# A helical minibinder against a bacterial Roadblock/LC7 protein

The starting design is a 67-residue minibinder that lays two helices against a bacterial Roadblock/LC7 domain-containing protein. All structures and binding outcomes here are computed predictions, not measurements.

Target sequence: MTDSRDVDSNKLNLQQHQAERIKAIIVRLHKELRANLVLLINRSGQPVVTVGNESDMDCVALASLAAANLAATDGLANVVGEKEFSVLVHQGRRHSLFISDLLKRFSLVVVFDASMSLGLVRYRCKRTGFLLEDVLRSFQHEEKPAPPPDHPHFSDEELEELLGNIGP

Starting binder: VKYMTKAEIKRAVGGIYMQQAAAARRFFAENPGASDEEVEAVRATLREVRDVTVGIFANLDTLPPDN

Structure prediction before any mutation:
């Protein structure tokens, strides 16, 4: 076996092993809560792991809006002098939504029946978050930069005007 | 069940950013003597929300066309 092929295979197996660990943790949470859906997403709303009934939900919209709302909630914490609001809960008539920050890089999103005990859900999701953060921290050894700031809807001029005008 | 189009998602996500930008403008208008720490906290927050918004838009642009 050549060294380069062995190294690439070992690196691939290690990354795959970590990904399988994350999926197992998410699958366990989904089962324990009998959740409709459990998502692990990155800051851009890209799913890393999805478990549950995707066909009955707009998962792209859910992931995108969850990422955006959690980022805005962190901003609210700073304005009111808190270190962070790491959890966001929305209670609906039939379903409830639990969103949790992981390492400021990922979000755990859980859709569950509104009849479920919120205390049990928070407890299980908190424990799951610790397990996920442990695995994700090893994934995050090399920090990746955020996507480029430019976007057609939000020009740099609009942002620079706000930021530049604070000075005076 | 009707799914959101990419454009609808972008409008909703962009709306969240615009609300945060408006809140930042109000803070600076109402607090001209804010400390350097307060100013940077508000700027850093808005920058974070912008970066997430841009990332979401980029991700949506990688997805198949709406039906």
């Amino acid at each position: 076996m050549t060294d380069s092929r062995d190294v690439d295979s070992n690196k691939l197996n290690l990354q795959q092993h970590q990904a399988e660990r994350i999926k197992a943790i998410i699958v366990r949470l989904h089962k324990e809560l009998r959740a409709n859906l459990v998502l692990l997403i990155n800051r851009s709303g890209q799913p890393v792991v999805t478990v549950g009934n995707e066909s009955d939900m707009d998962c792209v919209a859910l992931a995108s809006l969850a990422a955006a709302n959690l980022a805005a909630t962190d901003g609210l914490a700073n304005v009111v002098g808190e270190k962070e609001f790491s959890v966001l809960v929305h209670q609906g008539r039939r379903h409830s939504l639990f969103i949790s920050d992981l390492l400021k890089r990922f979000s755990l999103v859980v859709v569950f029946d509104a009849s479920m005990s919120l205390g049990l859900v928070r407890y299980r999701c908190k424990r799951t978050g610790f397990l996920l953060e442990d695995v994700l921290r090893s994934f995050q050894h090399e920090e990746k930069p955020a996507p480029p700031p430019d976007h057609p809807h939000f020009s740099d001029e609009e942002l620079e005007e706000l930021l530049g005008n604070i000075g005076p | 069940v009707k799914y959101m189009t990419k454009a609808e998602i972008k409008r909703a996500v962009g709306g969240i950013y615009m609300q945060q930008a408006a809140a930042a403008r109000r803070f600076f208008a109402e607090n001209p003597g804010a400390s350097d720490e307060e100013v940077e906290a508000v700027r850093a927050t808005l920058r974070e929300v912008r970066d997430v918004t841009v990332g979401i838009f980029a991700n949506l642009d990688t997805l198949p066309p709406d039906n």

The binder's Ile9, Val13, Gln20, Thr45, Val49, Val52 and Ile56 cover an alanine-rich target helix between Val60 and Gly75. Around this patch, binder Tyr3 and Met4 hold the target's Ser55 to Ala61 stretch, Glu48 forms a salt bridge with target Arg43, and Asn59 hydrogen-bonds to target Gln46. Binder Tyr17, Val54 and Phe57 meet the target's C-terminal tail. Each round is compared with the baseline, the best design so far.

## Round 1: F57H

With F57H, predicted binding stays about level, and the baseline stands. Binder Phe57 rests against target Phe154, whereas histidine finds no lasting partner, so this aromatic contact seems to contribute little.

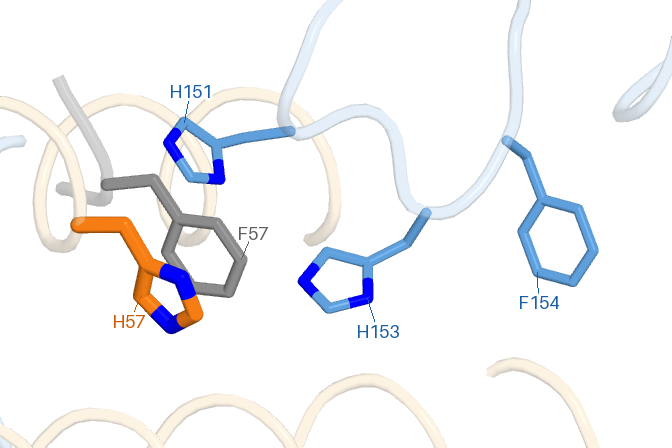
F57H near target His151, His153 and Phe154, with the old side chain gray, the new one orange and target residues blue. In every panel, a dashed line is a polar contact in that particular model; some don't hold up in repeat predictions, and the text doesn't count them.

## Round 2: I9F

The I9F variant is predicted to perform far worse than the baseline. Binder Ile9 fits against target Val60 and Ala61. The variant cannot be placed reliably, perhaps because a rigid ring is too bulky here.

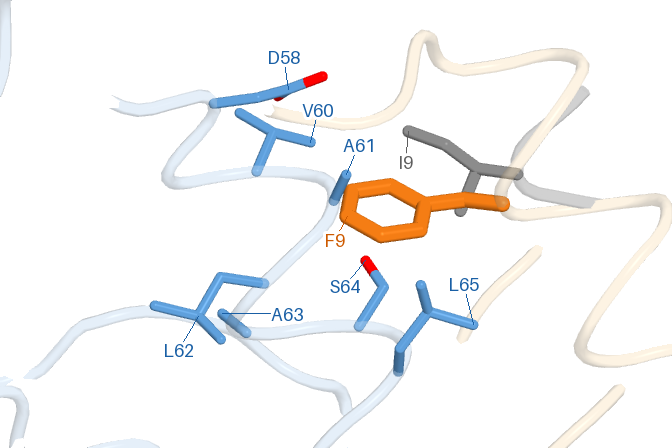
I9F laid onto the earlier design's pose, near target Val60, Ala61 and Ser64.

## Round 3: A21T

Introduced into the binder, A21T roughly conserves computed affinity and is not kept. Neither side chain engages the target steadily in this pose.

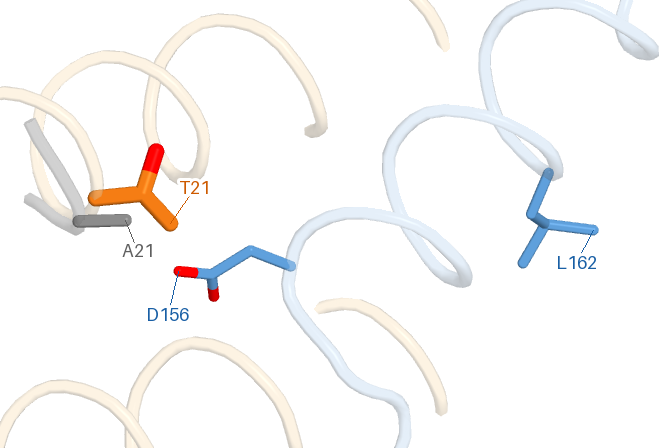
A21T with target Asp156 and Leu162.

## Round 4: R25M/N59Q

According to the prediction, R25M/N59Q makes the binder worse at holding the target. Binder Arg25 has no stable partner, while Asn59 hydrogen-bonds to target Gln46. The variant's placement is uncertain, so contacts cannot explain the loss.

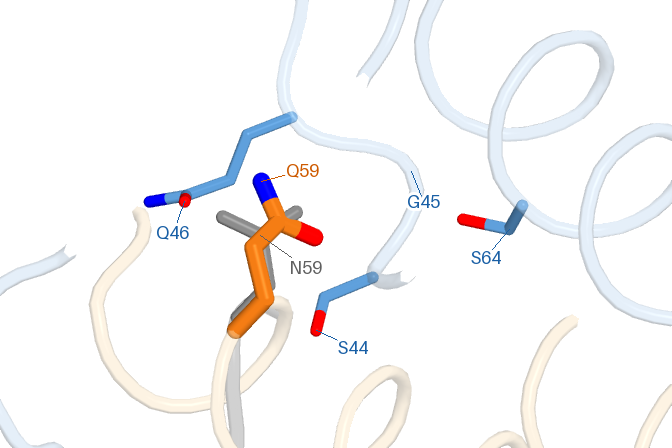
N59Q with target Ser44, Gly45, Gln46 and Ser64.

## Round 5: V52F/F57R

Carrying V52F/F57R, the binder is expected to attach far less firmly. Its Val52 lies on target Ala67 and Ala71, and its Phe57 on target Phe154, but the variant has no dependable arrangement. Crowding at position 52 is plausible, though the new charge at 57 could also matter.

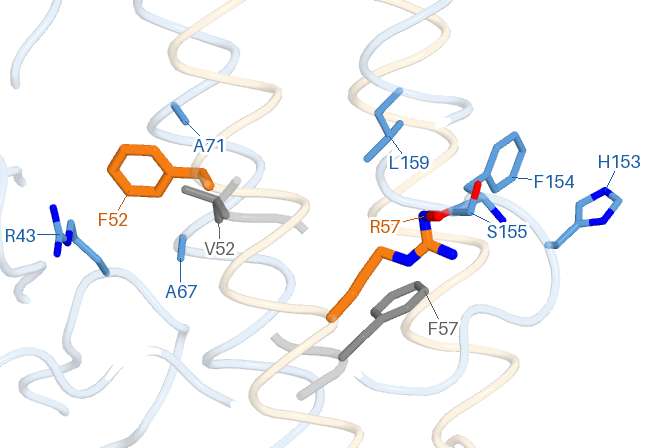
V52F/F57R with target Arg43, Ala67, Ala71 and Phe154.

## Round 6: L46S

Next to the baseline, L46S is modelled to bind about equally well and is set aside. Neither residue holds the target. The pose shifts, and gains such as binder Ile16 meeting target Ala68 may offset binder Gln20 leaving target Ala72.

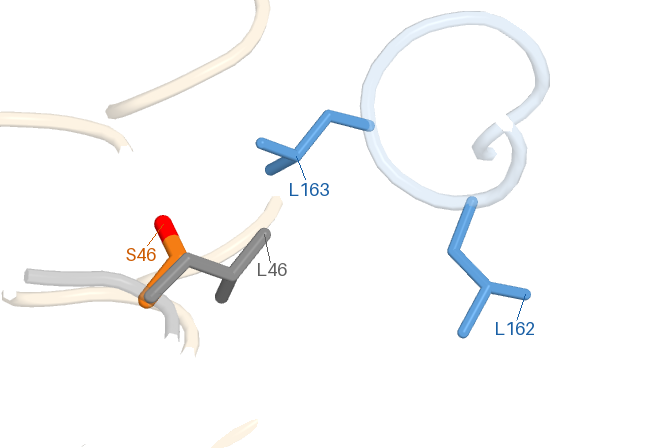
L46S with target Leu162 and Leu163.

## Round 7: G55A

Predicted binding stays about where it is with G55A, and the baseline remains. Glycine only grazes target Ser44. Alanine settles against it as the pose shifts, to no evident benefit.

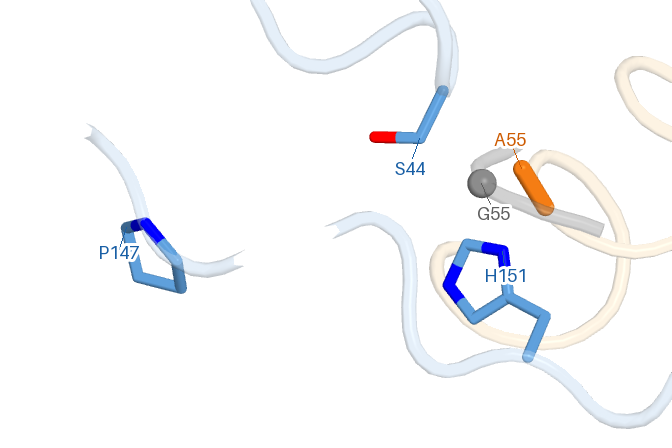
G55A with target Ser44, Pro147 and His151.

## Round 8: T53A

The T53A variant performs on par with the baseline in the prediction and is not adopted. Neither residue makes persistent target contact, and binder Val13 parts from target Ser64 at little apparent cost.

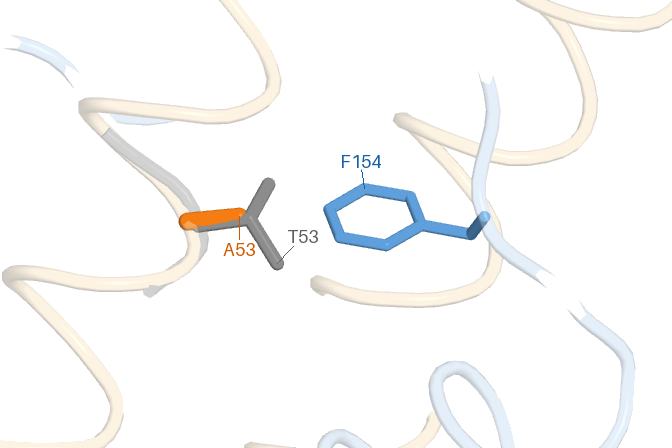
T53A with target Phe154.

## Round 9: V54N

V54N gives a greatly improved predicted affinity and becomes the baseline. Valine leans on target His151, whereas asparagine lies against target Phe154 and hydrogen-bonds to its backbone. The pose shifts, bringing binder Ile16 onto target Ala68, and binder Tyr17 and Ala21 onto target Leu162. An amide can satisfy exposed loop backbone as valine cannot, which probably helps secure the tail.

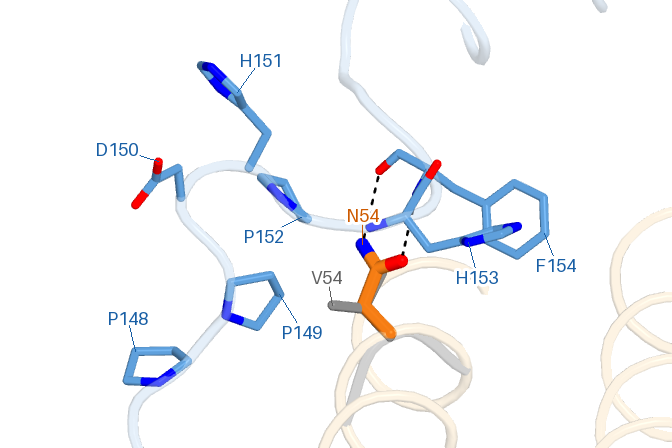
V54N with the target segment from Pro148 to Phe154.

## Round 10: A21V/F28L

By the prediction, A21V/F28L makes the binder better at holding the target, and both mutations carry forward. Binder Val21 offers target Leu162 more nonpolar surface than alanine does, while position 28 trades target Leu163 for Ile166. Binder Tyr17 and Arg50 lose touch with target Leu162 and Leu159, respectively. The hydrophobic tail helix may fit better overall, but neither mutation can be credited alone.

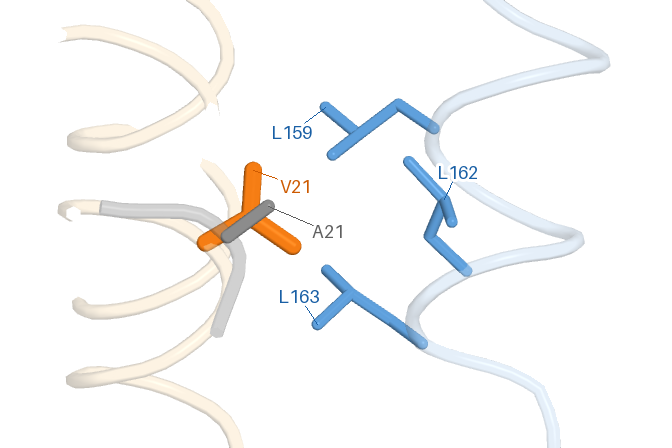
A21V with target Leu159, Leu162 and Leu163.

## Round 11: F57M

With F57M, the binder is expected to attach about as firmly, so Phe57 stays. Methionine retains target His153 but releases Phe154, as does binder Met18. Again, the ring appears dispensable.

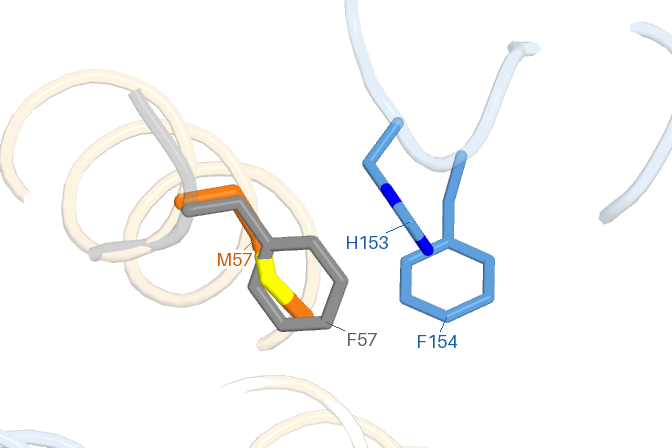
F57M with target His153 and Phe154.

## Round 12: M4R

Compared with the baseline, M4R is predicted to bind far worse. Binder Met4 covers target Ala61, and its backbone hydrogen-bonds to target Asp58. Arginine loses both and merely brushes target Met57. Binder Val1 also lets go, and Tyr3 gives up its hydrogen bond to target Met57 while reaching Ala61 and Leu65. A charge on this nonpolar spot probably unsettles the binder's N-terminus.

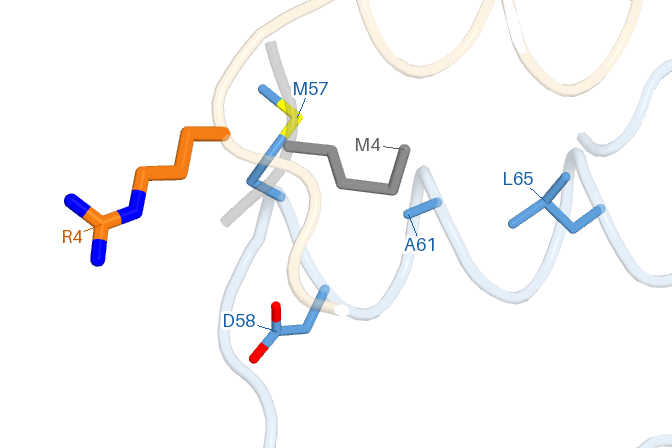
M4R with target Met57, Asp58, Ala61 and Leu65.

## Round 13: T45H

Predicted binding goes up with T45H, which joins the baseline. Threonine touches only target Gly75, while histidine also reaches target Ala72 and hydrogen-bonds to the Gly75 backbone. Glycine leaves the main chain accessible, which likely suits the longer polar side chain.

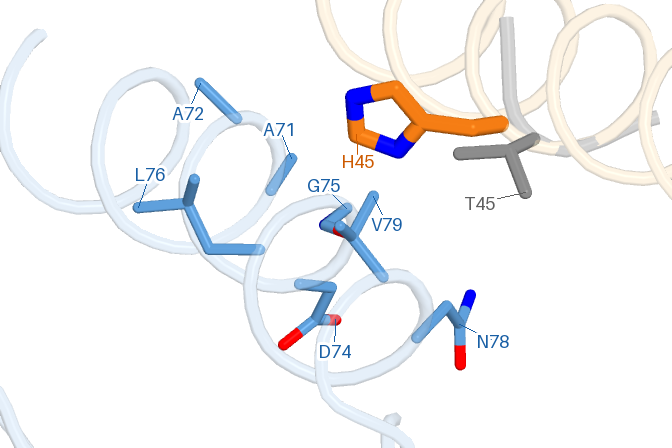
T45H with target Ala72, Asp74 and Gly75.

## Round 14: E48Q/V52W

Against the target, E48Q/V52W is computed to perform far worse than the baseline. Binder position 48 exchanges its salt bridge with target Arg43 for a hydrogen bond to Asp74. Tryptophan keeps valine's contact with target Ala71 and spreads to Arg43 and Ala67. Binder Asn59 gains a hydrogen bond to target Ser44, but binder His45 loses its own to Gly75. Lost charge, added bulk or both may be responsible.

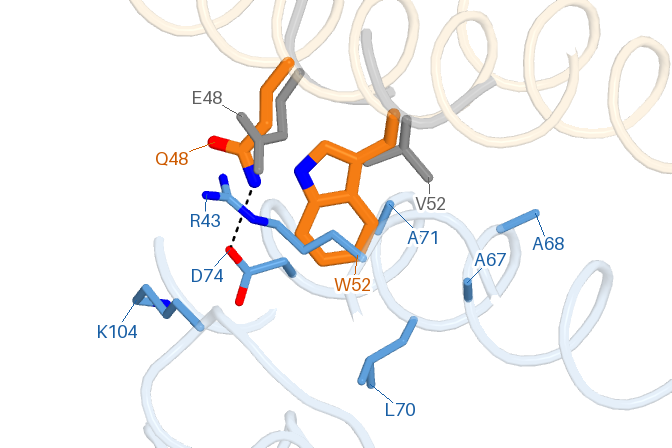
E48Q/V52W with target Arg43, Ala67, Ala71 and Asp74.

## Round 15: R50H/N59L

Introducing R50H/N59L severely compromises modelled affinity. Binder His50 still hydrogen-bonds to the tail backbone but lacks arginine's salt bridge with target Asp156. Binder Leu59 touches target Gly45 and Gln46 without asparagine's hydrogen bond. Binder Arg25 also leaves the tail, although Arg47 gains a hold there. The missing Asp156 bridge is one possible cause, but the mutations are not tested separately.

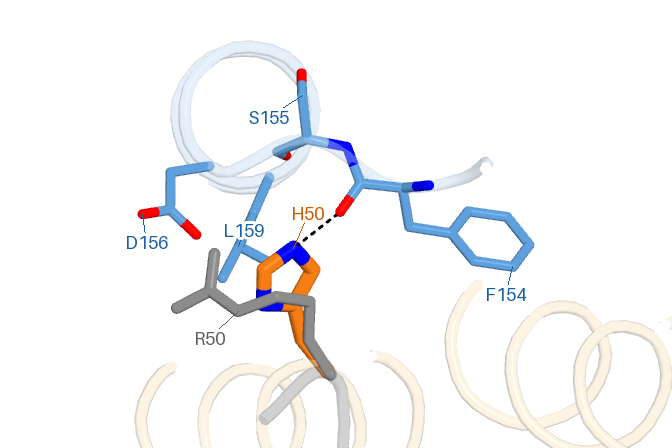
R50H with target Phe154, Ser155, Asp156 and Leu159.

## Round 16: A12Q

A12Q is predicted to leave the binder little better or worse at holding the target and is not retained. Both residues only skim target Leu65. Binder Tyr3 and His45 lose hydrogen bonds to target Met57 and Gly75, suggesting that neither bond is essential.

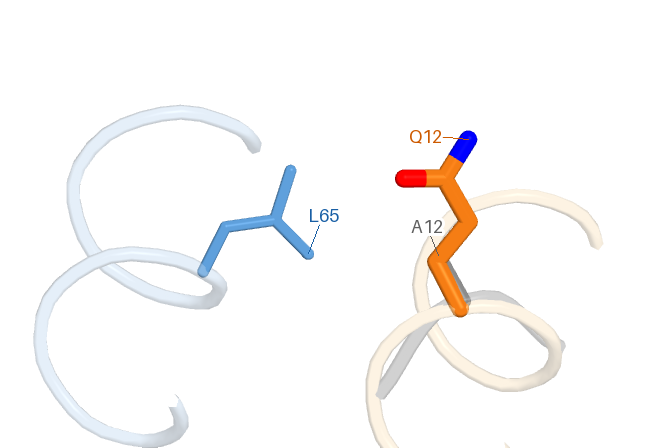
A12Q with target Leu65.

## Round 17: Y3H

Carrying Y3H, the binder is expected to attach with similar firmness, and the baseline holds. Histidine stays against target Asp58 but lacks tyrosine's hydrogen bonds to the backbone of Ser55 and Met57. At this edge, water may replace them cheaply.

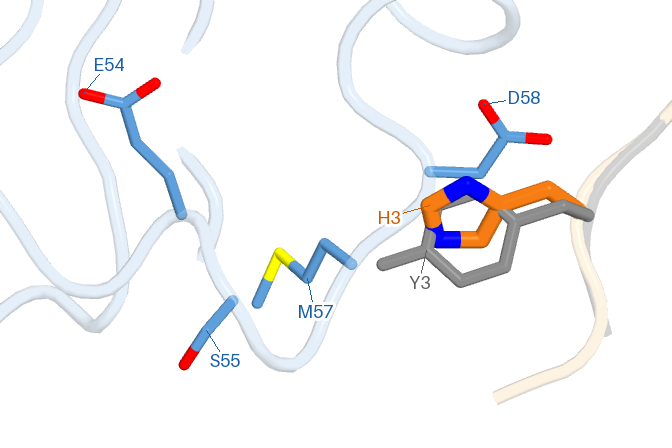
Y3H with target Glu54, Ser55, Met57 and Asp58.

## Round 18: N59Y

Beside the baseline, N59Y is modelled to bind about equally well, so Asn59 remains. Tyrosine forgoes the hydrogen bond to target Gln46 and lies along Gly45, Gln46 and Pro47, where broader contact may compensate.

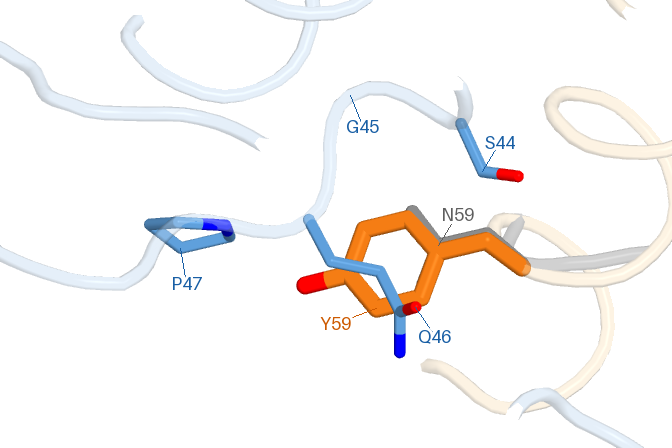
N59Y with target Ser44, Gly45, Gln46 and Pro47.

## Round 19: V13F/Q20M

Predicted binding falls sharply with V13F/Q20M. Binder Val13 sits against target Ser64 and Ala68, and binder Gln20 against target Ala72. The variant yields no trustworthy placement. The ring may prise the helices apart, though methionine's share is unknown.

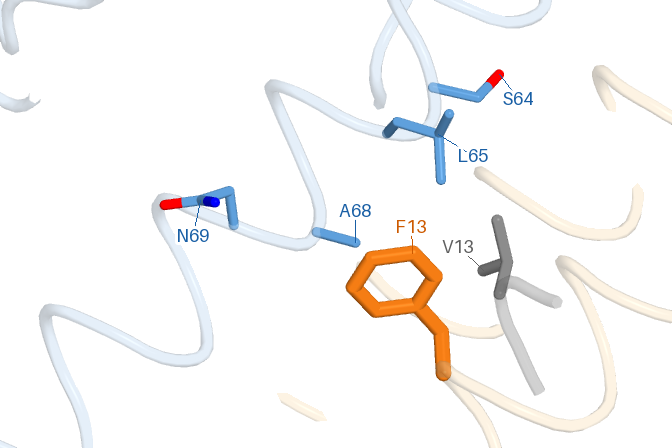
V13F with target Ser64, Leu65, Ala68 and Asn69.

## The final design: A21V/F28L/T45H/V54N

The best design is the baseline from round 13. Its interface is confidently modelled, and it is predicted to bind far better than the start.

Final binder: VKYMTKAEIKRAVGGIYMQQVAAARRFLAENPGASDEEVEAVRAHLREVRDVTNGIFANLDTLPPDN

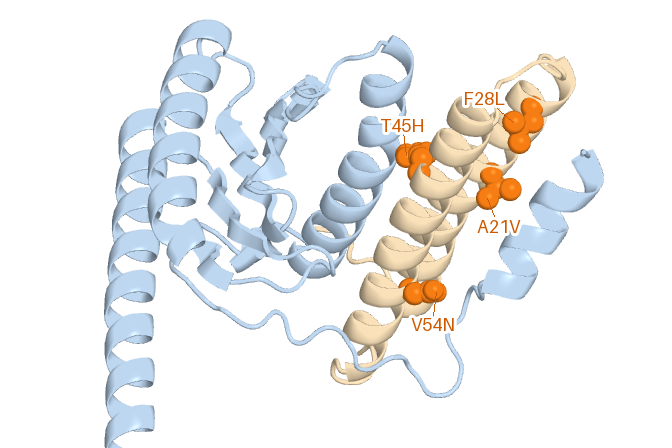
The final complex, with the target pale blue, the binder pale orange and the side chains that differ from the start as orange spheres.

## What this target wants

Over the target's alanine-rich helix, the predictions favor compact aliphatic side chains at binder positions 9, 13 and 52, with an uncharged Met4 alongside. Arginine at 4 fares far worse, as does every variant with an aromatic ring at 9, 13 or 52, though only I9F isolates the ring's effect. Near target Gly75, histidine is preferred to threonine at binder position 45.

Along the target's tail, the predictions favor a backbone-binding amide at binder position 54, the source of the largest gain, and the nonpolar pair Val21 and Leu28. Binder Glu48 and Arg50 seem worth keeping opposite target Arg43 and Asp156, although that evidence comes from paired mutations. Binder positions 3, 12 and 57 tolerate the single substitutions tried, and 59 accepts tyrosine. The main things to avoid appear to be bulk and charge against the flat, nonpolar face of the target helix.